# Stepwise substitutions in a nanobody designed against ENPP4

The target was human ENPP4 (UniProt Q9Y6X5).

Target sequence: LPPKLLLVSFDGFRADYLKNYEFPHLQNFIKEGVLVEHVKNVFITKTFPNHYSIVTGLYEESHGIVANSMYDAVTKKHFSDSNDKDPFWWNEAVPIWVTNQLQENRSSAAAMWPGTDVPIHDTISSYFMNYNSSVSFEERLNNITMWLNNSNPPVTFATLYWEEPDASGHKYGPEDKENMSRVLKKIDDLIGDLVQRLKMLGLWENLNVIITSDHGMTQCSQDRLINLDSCIDHSYYTLIDLSPVAAILPKINRTEVYNKLKNCSPHMNVYLKEDIPNRFYYQHNDRIQPIILVADEGWTIVLNESSQKLGDHGYDNSLPSMHPFLAAHGPAFHKGYKHSTINIVDIYPMMCHILGLKPHPNNGTFGHTKCLLVDQWCI

Starting nanobody, numbered sequentially rather than by an antibody scheme: QVQLVESGGGLVQPGGSLRLSCVASGFTFSGSDRYAIGWFRQAPGKEREGLSSISGSSGGYTSYSDSVKGRFTISRDNAKNTVYLQMNSLKPEDTAVYYCAAGEYIRGSDYFTYDYWGQGTQVTVSS

Predicted complex (target, then binder):
Amino acid sequence: LPPKLLLVSFDGFRADYLKNYEFPHLQNFIKEGVLVEHVKNVFITKTFPNHYSIVTGLYEESHGIVANSMYDAVTKKHFSDSNDKDPFWWNEAVPIWVTNQLQENRSSAAAMWPGTDVPIHDTISSYFMNYNSSVSFEERLNNITMWLNNSNPPVTFATLYWEEPDASGHKYGPEDKENMSRVLKKIDDLIGDLVQRLKMLGLWENLNVIITSDHGMTQCSQDRLINLDSCIDHSYYTLIDLSPVAAILPKINRTEVYNKLKNCSPHMNVYLKEDIPNRFYYQHNDRIQPIILVADEGWTIVLNESSQKLGDHGYDNSLPSMHPFLAAHGPAFHKGYKHSTINIVDIYPMMCHILGLKPHPNNGTFGHTKCLLVDQWCI
Amino acid sequence: QVQLVESGGGLVQPGGSLRLSCVASGFTFSGSDRYAIGWFRQAPGKEREGLSSISGSSGGYTSYSDSVKGRFTISRDNAKNTVYLQMNSLKPEDTAVYYCAAGEYIRGSDYFTYDYWGQGTQVTVSS
């Protein structure tokens, strides 16, 4: 039988939650598998870009999903979480589920992973759910396990996405121990349910499972606001995205807009597109706007109003608070192995290896993940 | 533009019932619905209190505050683009202006907030 892989994302699961909270079920999963303590994600550290980087192995500038909110000036198209279905946005890369299901006698399944309800290069996941945040984890898991167990051609690659702890991290902030403890306990129970369901259906022994996330979360405060309206009038630009990385499309001369913004706050860096630091790999795509504003960690860019967010993400990807983790279990993985750090783009070539797929050109380095795998020499 | 209009308030005796309606325009509940609709109330001199919410394309996810659980029921009619709050076993403490509000679920980076509010409907529970 072909190797099978389930990729699970719990949105906004900050790496150090593992050290700071109790996870009996996840710790059992890790004990019998592998842990990567920190995954260095891509800038900007937002949901859509990082989920697509996982499944393409590409930096955002290369795969074209450069933020959760985007605008294309030529076509006048807008992208957002509520307007994400146009293949135009996704077609700059080939995600692994497309490559997988184009192989002879293989199909792919998806429960809510970003992009899986969109036809990409005229190919949509063989089995999928239209995104609906109201669908319970149990229903998502029921569909995924049914497809893994009963499909012809067989499902060899499956994805599952859950909105927590991101939603609660925004609401309470990561420093709210009482509320975050309750939320994270619920997530651990869901992981326990996942493992138990796979065992009950006879899938556990021959299925590779990766549990990971797209980014972390940092504490915000009403004392750390950057009021953009105090620096520049709305009439000078179109706002494509606001915080913590603002995307500014000038309506007047770009240099004039830049000069109005450059001294707005000591807690915000203002970049012309060509001046964005090379280490971000965030420059070479027309969807990246001519000016971006990057707030310091824990600072929120606002217009004329306070922010209701107590936690946020999207900041510099060098910040440990922005990093998720990765855990994995299955026949391809060592048991009881801990690894310190990989890049999020490294997950793609590793998954291609496990599935026996030829990876498309990408930014990942297979060597960074070799030590997780039983079939690789690691010294 | 999103608009919400409440109706169904009025005067009722303790132990009685009322059904509030919230008609939405500028978006629809069906399909890949990214909106949640909630009911809130505010009594004179008190903070605004969240009561119940409903979301999802089929209306499958509901929640209730402890103060109304078991007495109030939220429901939705997608064909009429309307959310209801059935209020039973009403008490004088339920006297307030009742608001419906809508917010958009944004997957990923943003916290859910109720950004759109109706004008409110008065409910008075008194003999």

All structures and binding outcomes described here came from a predictive model, and none was measured.

## Round 1: Arg34Tyr + Gly59Glu + Phe112Trp

The substitutions fell in the binder's three binding loops, CDR1, CDR2 and CDR3, respectively. The starting design could not be placed reliably on the target, so its contacts were unknown. The variant fared just as poorly in silico and was dropped. Its placement was also uncertain.

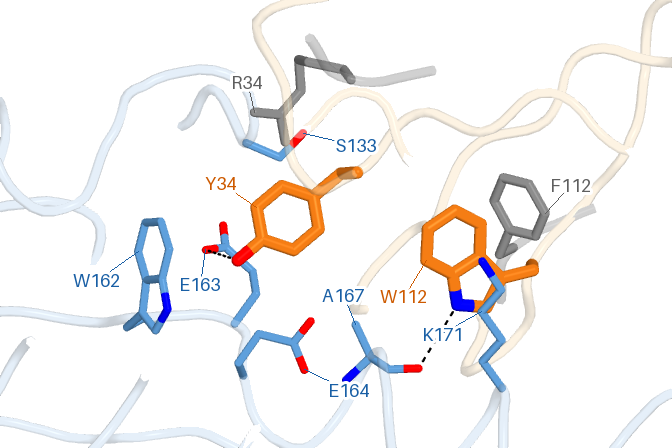
Arg34Tyr and Phe112Trp are shown with the old binder overlaid on the new pose, old side chains in gray, new ones in orange, and target residues including Trp162 and Lys171 in blue. Only one of the repeated predictions is pictured each time, with dashes for its possible hydrogen bonds; the text counts only contacts that most of the models share.

## Round 2: Arg34Trp

Binder Arg34, whose contacts remained undefined, was exchanged for the largest aromatic residue. Predicted binding stayed equally poor, and the starting design was retained. A ring at this position was apparently insufficient to settle the nanobody on the target.

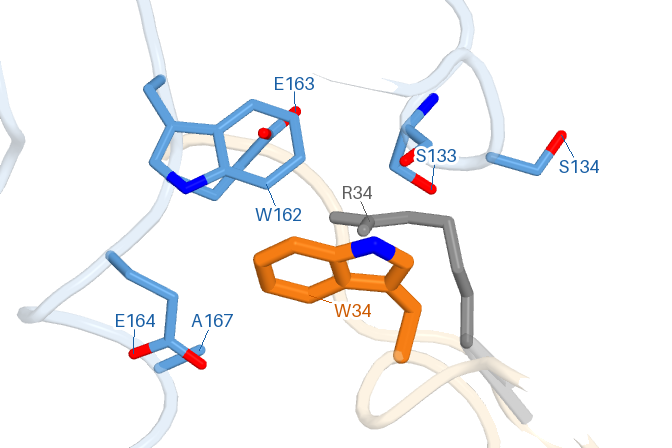
Arg34Trp is drawn near target Ser133, Trp162 and Glu163, with the old binder superimposed on the new pose.

## Round 3: Arg34Tyr + Ser53Asp

Tyrosine in CDR1 was paired with a negative charge in CDR2, at binder positions with no known partners. The pair outperformed the start in silico and became the best design so far. Its orientation was still unreliable, so contacts could not explain the gain.

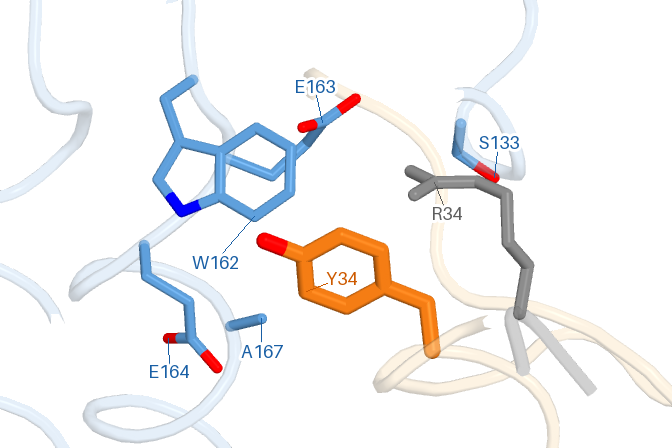
Arg34Tyr appears beside target Trp162, Glu163 and Ala167, with the old binder overlaid on the new pose.

## Round 4: Tyr34Arg

Binder Tyr34, which had no assignable contacts, reverted to arginine. The reversal was predicted to be harmless but offered no advantage, so Tyr34 stayed.

Arg34 formed a salt bridge with target Glu163, lay against Trp162 and hydrogen-bonded to the backbones of Ser133 and Val135. Repulsion from nearby target Arg140 may have offset these contacts. Because this variant differed from the start only by Ser53Asp, the aspartate probably accounted for the gain in round 3.

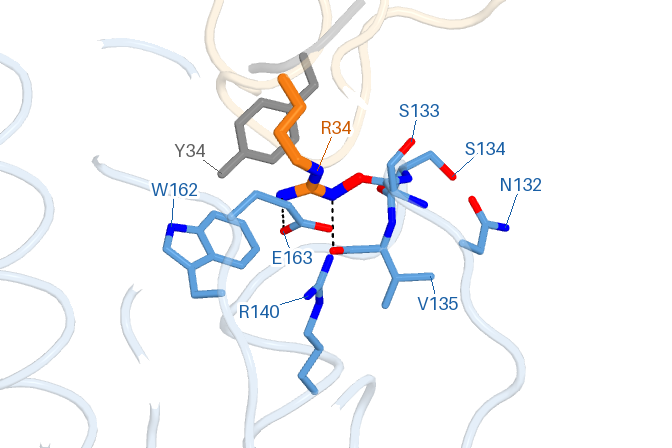
Tyr34Arg is shown among target Ser133, Val135, Arg140, Trp162 and Glu163.

## Round 5: Asp53Ser + Asp110Glu

Binder Asp53 returned to serine, and Asp110 in CDR3 was lengthened by one methylene group. Neither had defined contacts. By the model, the variant was less likely to bind, and it was discarded. It had no dependable pose, and the two effects could not be separated.

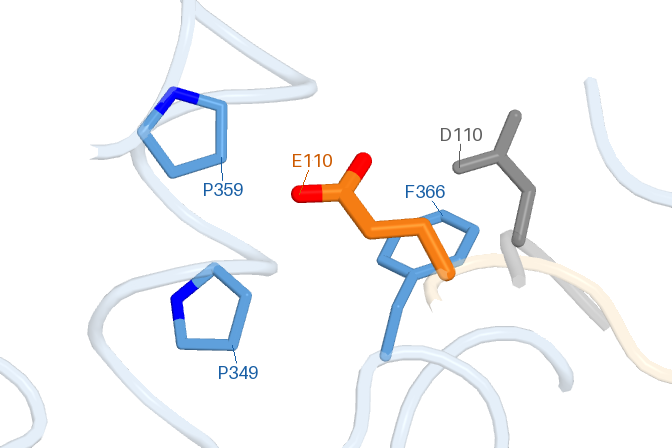
Asp110Glu is drawn with target Pro349, Pro359 and Phe366, with the old binder laid over the new pose.

## Round 6: Asp53Ser + Ile106Val

The same reversal accompanied a shortening of binder Ile106 in CDR3, whose partners were likewise unknown. This pair underperformed in silico and was not kept. No reliable contacts emerged, but the loss of Asp53 was common to this decline and the previous one.

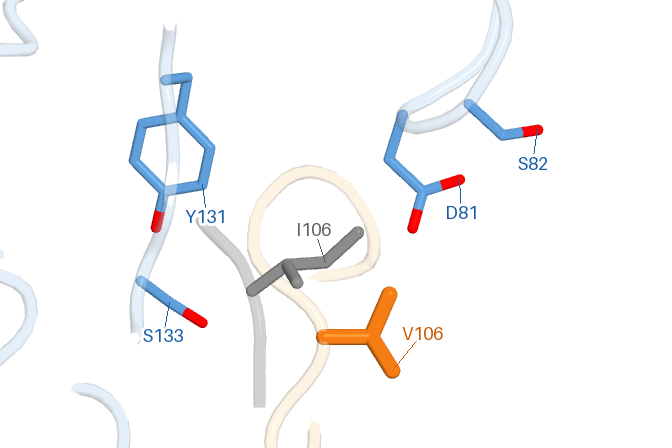
Ile106Val appears with target Asp81, Ser82, Tyr131 and Ser133.

## Round 7: Tyr105Phe + Tyr111His + Phe112Trp

Three aromatic residues in the binder's CDR3, all without established contacts, were exchanged for other rings. Predicted binding was essentially unchanged, and the round 3 design remained in place. With the pose still unresolved, tolerance at all three sites could not be distinguished from effects that cancelled.

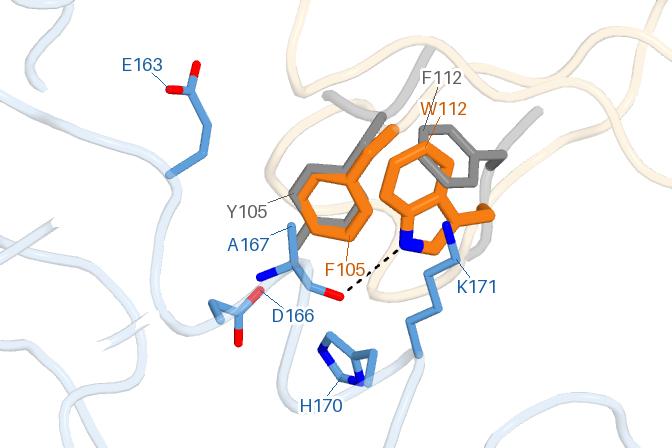
Tyr105Phe and Phe112Trp are shown near target Asp166, Ala167, His170 and Lys171.

## Round 8: Asp53Ser + Gly59Ser + Gly60Asp

The binder's CDR2 lost an aspartate at position 53 and gained one at 60, while giving up two glycines. None of the replaced residues had known partners. The set was predicted to be harmful and was rejected.

Placement remained uncertain. All three variants lacking Asp53 since round 3 had declined, which suggested that the charge was needed at that particular site, although each carried other substitutions too.

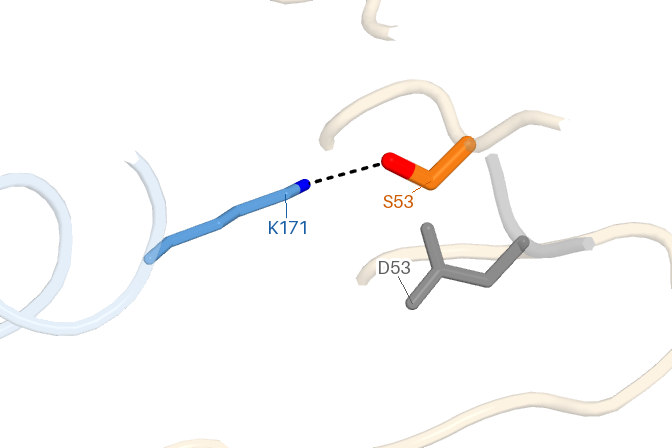
Asp53Ser is drawn beside target Lys171.

## Round 9: Tyr34Phe + Thr62Ile

Binder Tyr34 lost its hydroxyl, and Thr62 in CDR2 became the more hydrophobic isoleucine. Their earlier contacts were undetermined. Together they were predicted to strengthen binding, and both were carried forward.

The nanobody now adopted a well-defined pose. Phe34 nestled against target Ser133, Trp162, Glu163, Glu164 and Ala167, whereas Ile62 only grazed target Tyr172, Asn179 and Arg182. Phenylalanine may have fitted this patch without the cost of burying a hydroxyl, but its contribution was not isolated.

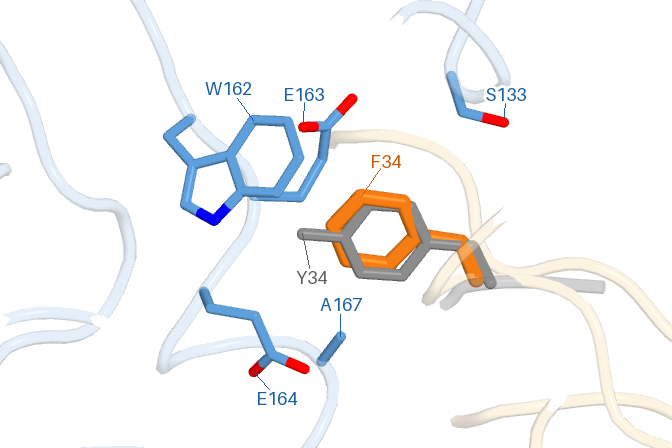
Tyr34Phe is shown with target Ser133, Trp162, Glu163, Glu164 and Ala167.

## Round 10: Arg107Leu

Leucine replaced binder Arg107 in CDR3. The arginine had rested against target Phe48, Pro114, Tyr131 and Tyr161 and formed salt bridges with Asp84 and Asp117, close to the like-charged Lys85. It also made backbone-mediated hydrogen bonds with target Met112 and Tyr131.

The variant was far less likely to bind, by the model, and Arg107 was retained. With leucine, the defined pose was lost. This site probably required both a long side chain to pass the aromatic rings and a positive tip to meet the acids, which leucine could not supply.

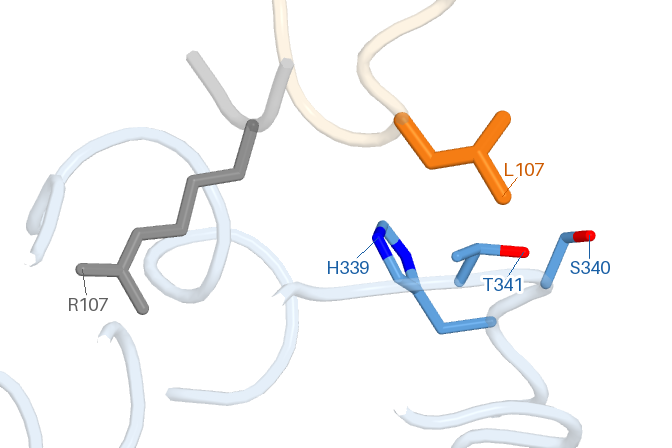
Arg107Leu appears near target His339, Ser340 and Thr341, with the old binder superimposed on the new pose.

## Round 11: Tyr61Phe + Phe112Trp

Binder Tyr61 in CDR2 had lain against target Tyr172 and Val183, and binder Phe112 in CDR3 against target Lys171. Exchanging both rings was predicted to be helpful, and the variant became the best design so far.

Phe61 contacted target Lys171 and Tyr172. Trp112 kept the Lys171 contact, added packing with target Ala167 and hydrogen-bonded to its backbone. Elsewhere, binder Asp33, Ser57 and Gly60 gained contacts with target Trp162, Lys186 and Arg182, respectively. The indole NH, a donor that phenylalanine lacks, was a plausible source of the gain. Tryptophan had brought no evident benefit in rounds 1 and 7, so any advantage may have depended on an already settled pose.

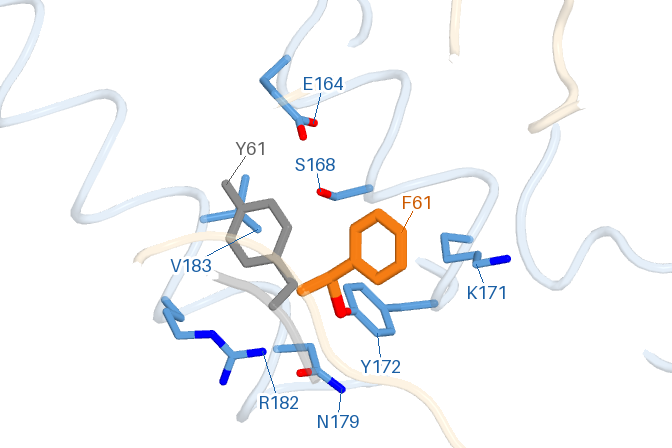
Tyr61Phe is drawn among target Lys171, Tyr172, Arg182 and Val183.

## Round 12: Ser55Tyr + Gly59Glu

Two small residues in the binder's CDR2 were enlarged. Ser55 had made no consistent contact, and Gly59 had only brushed target Arg182 and Lys186. The variant outperformed the best design so far in silico and replaced it.

Tyr55 reached target Lys171 and Tyr172 and hydrogen-bonded to Glu164, while Glu59 found no stable partner. Binder Phe61 shifted from target Lys171 toward Arg182 and Val183, and the hydrogen bonds from binder Ser57 and Gly60 disappeared. Tyrosine likely filled space that serine had left empty, although it was not tested alone.

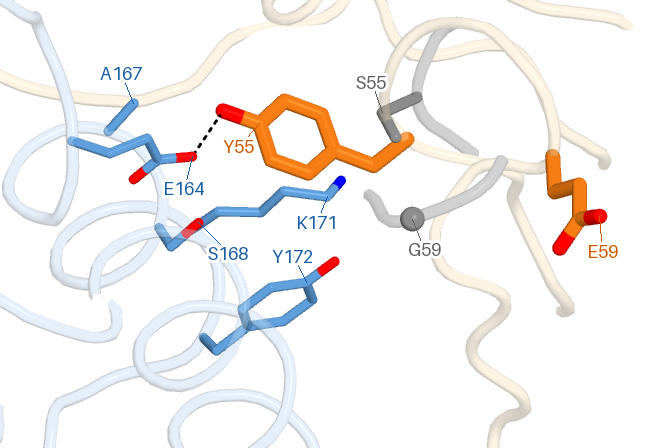
Ser55Tyr and Gly59Glu are shown with target Glu164, Lys171 and Tyr172.

## Round 13: Asp110His

Histidine replaced binder Asp110, which had formed a salt bridge with target Lys46 while lying near the like-charged Asp241. The substitution was predicted to weaken binding and was not adopted.

His110 made no lasting contact. The surrounding interface rearranged: binder Arg107 gained a salt bridge to target Asp81, for example, and binder Asp33 lost one to target Lys186. Losing the pairing with Lys46 apparently outweighed any relief of repulsion.

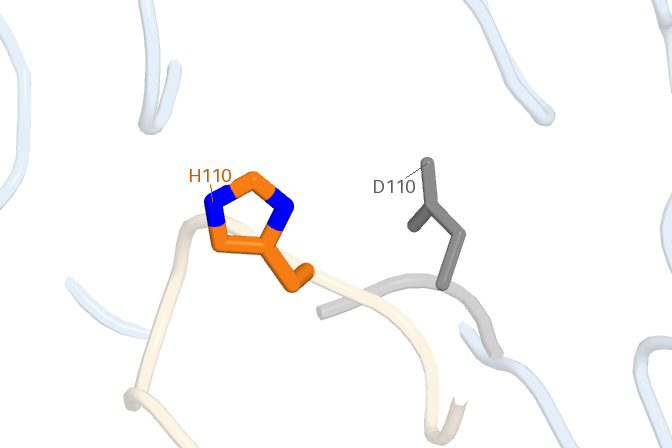
Asp110His is shown with the old binder overlaid on the new pose and no target residue near enough to draw.

## Round 14: Phe61Tyr

A hydroxyl was restored to binder Phe61, which had been resting on target Arg182 and Val183. The model indicated no appreciable change in binding, so Phe61 stayed.

Tyr61 kept the same two partners, suggesting that the ring mattered more than the hydroxyl. This also pointed toward Trp112 as the useful substitution in round 11, though the neighboring residues had since changed.

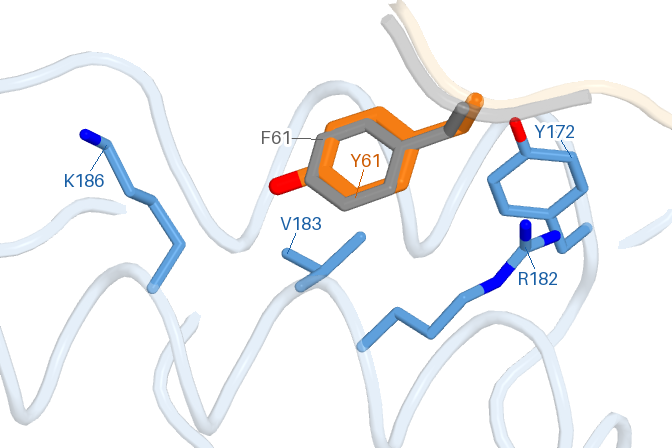
Phe61Tyr appears beside target Tyr172, Arg182, Val183 and Lys186.

## Round 15: Tyr35Thr + Ile62Thr

Threonine was introduced at two peripheral binder positions. Tyr35 in CDR1 had made only glancing contact with target Ser134, as had Ile62 with target Asn179 and Arg182. By the model, the variant was more likely to bind, and both substitutions were kept.

Thr35 remained marginal, while the backbone of Thr62 hydrogen-bonded to target Tyr172. Binder Asp53 gained packing with target Lys171, and binder Glu59 formed a salt bridge with target Lys186. Removing little-used bulk may have let CDR2 sit more closely, but neither substitution could be credited separately.

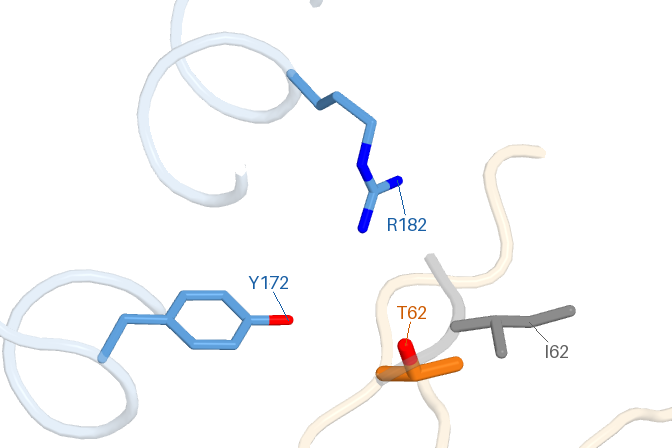
Ile62Thr is drawn with target Tyr172 and Arg182.

## Round 16: Gly60Ser + Phe61Tyr + Tyr111Glu

In the binder's CDR2, Gly60 had skimmed target Arg182, and Phe61 had lain on Arg182 and Val183. In CDR3, Tyr111 had leaned against target Lys309. The combination was predicted to strengthen binding slightly and was accepted.

The backbone of Ser60 hydrogen-bonded to target Arg182, and Tyr61 preserved the ring's packing. Binder Glu59 switched its salt bridge from target Lys186 to Arg182. Glu111 scarcely reached target Lys309, which instead bonded to the backbone of binder Asp110. The small gain may have reflected these backbone bonds, but its source was not isolated.

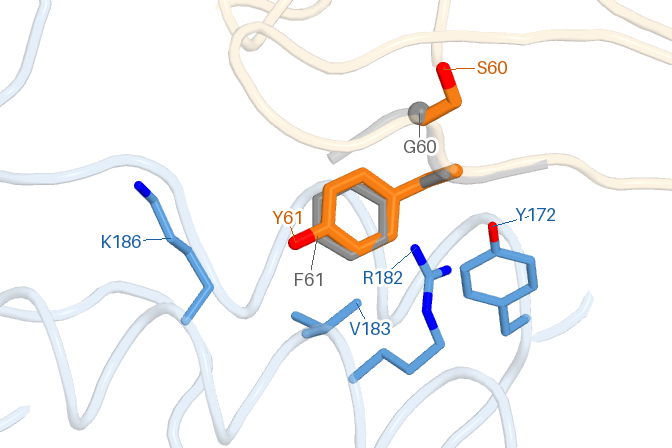
Gly60Ser and Phe61Tyr are shown near target Tyr172, Arg182, Val183 and Lys186.

## Final design and predicted preferences of the target

The round 16 variant was the best overall. It far outperformed the start in silico and had a confidently modelled interface. Its net changes were Arg34Phe + Tyr35Thr + Ser53Asp + Ser55Tyr + Gly59Glu + Gly60Ser + Tyr111Glu + Phe112Trp.

Final sequence: QVQLVESGGGLVQPGGSLRLSCVASGFTFSGSDFTAIGWFRQAPGKEREGLSDIYGSSESYTSYSDSVKGRFTISRDNAKNTVYLQMNSLKPEDTAVYYCAAGEYIRGSDEWTYDYWGQGTQVTVSS

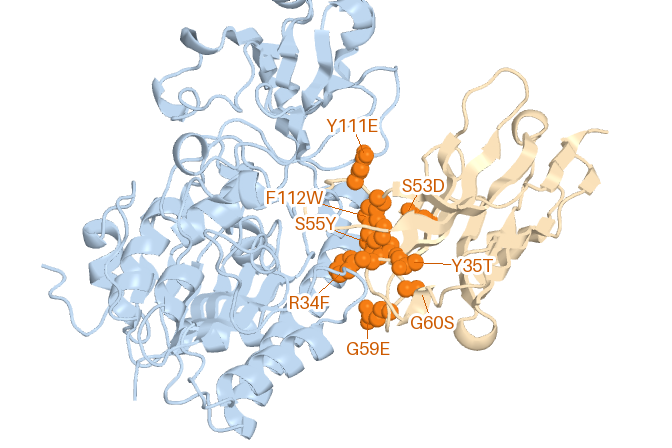
The final complex is shown with the target in pale blue, the binder in pale orange and side chains that differ from the start as orange spheres.

The predictions favored keeping two charged CDR3 residues. Binder Arg107 occupied the aromatic, acidic site around target Phe48, Tyr131 and Asp84, while binder Asp110 paired with target Lys46 and hydrogen-bonded to His170 and His313. They also favored aspartate at binder position 53, which ultimately formed a salt bridge with target Lys171.

Along the target stretch from Trp162 to Tyr172, the preferred designs presented aromatic rings: Phe34, Tyr55, Tyr105 and Trp112, the last three also supplying hydrogen bonds. Support for these came from contacts and combined substitutions. Binder position 61 accepted either phenylalanine or tyrosine, and threonine suited the peripheral positions 35 and 62.

The changes to avoid, by the model, were replacing Asp53 with serine, exchanging Asp110 for histidine and, above all, trading Arg107 for a purely hydrophobic residue such as leucine.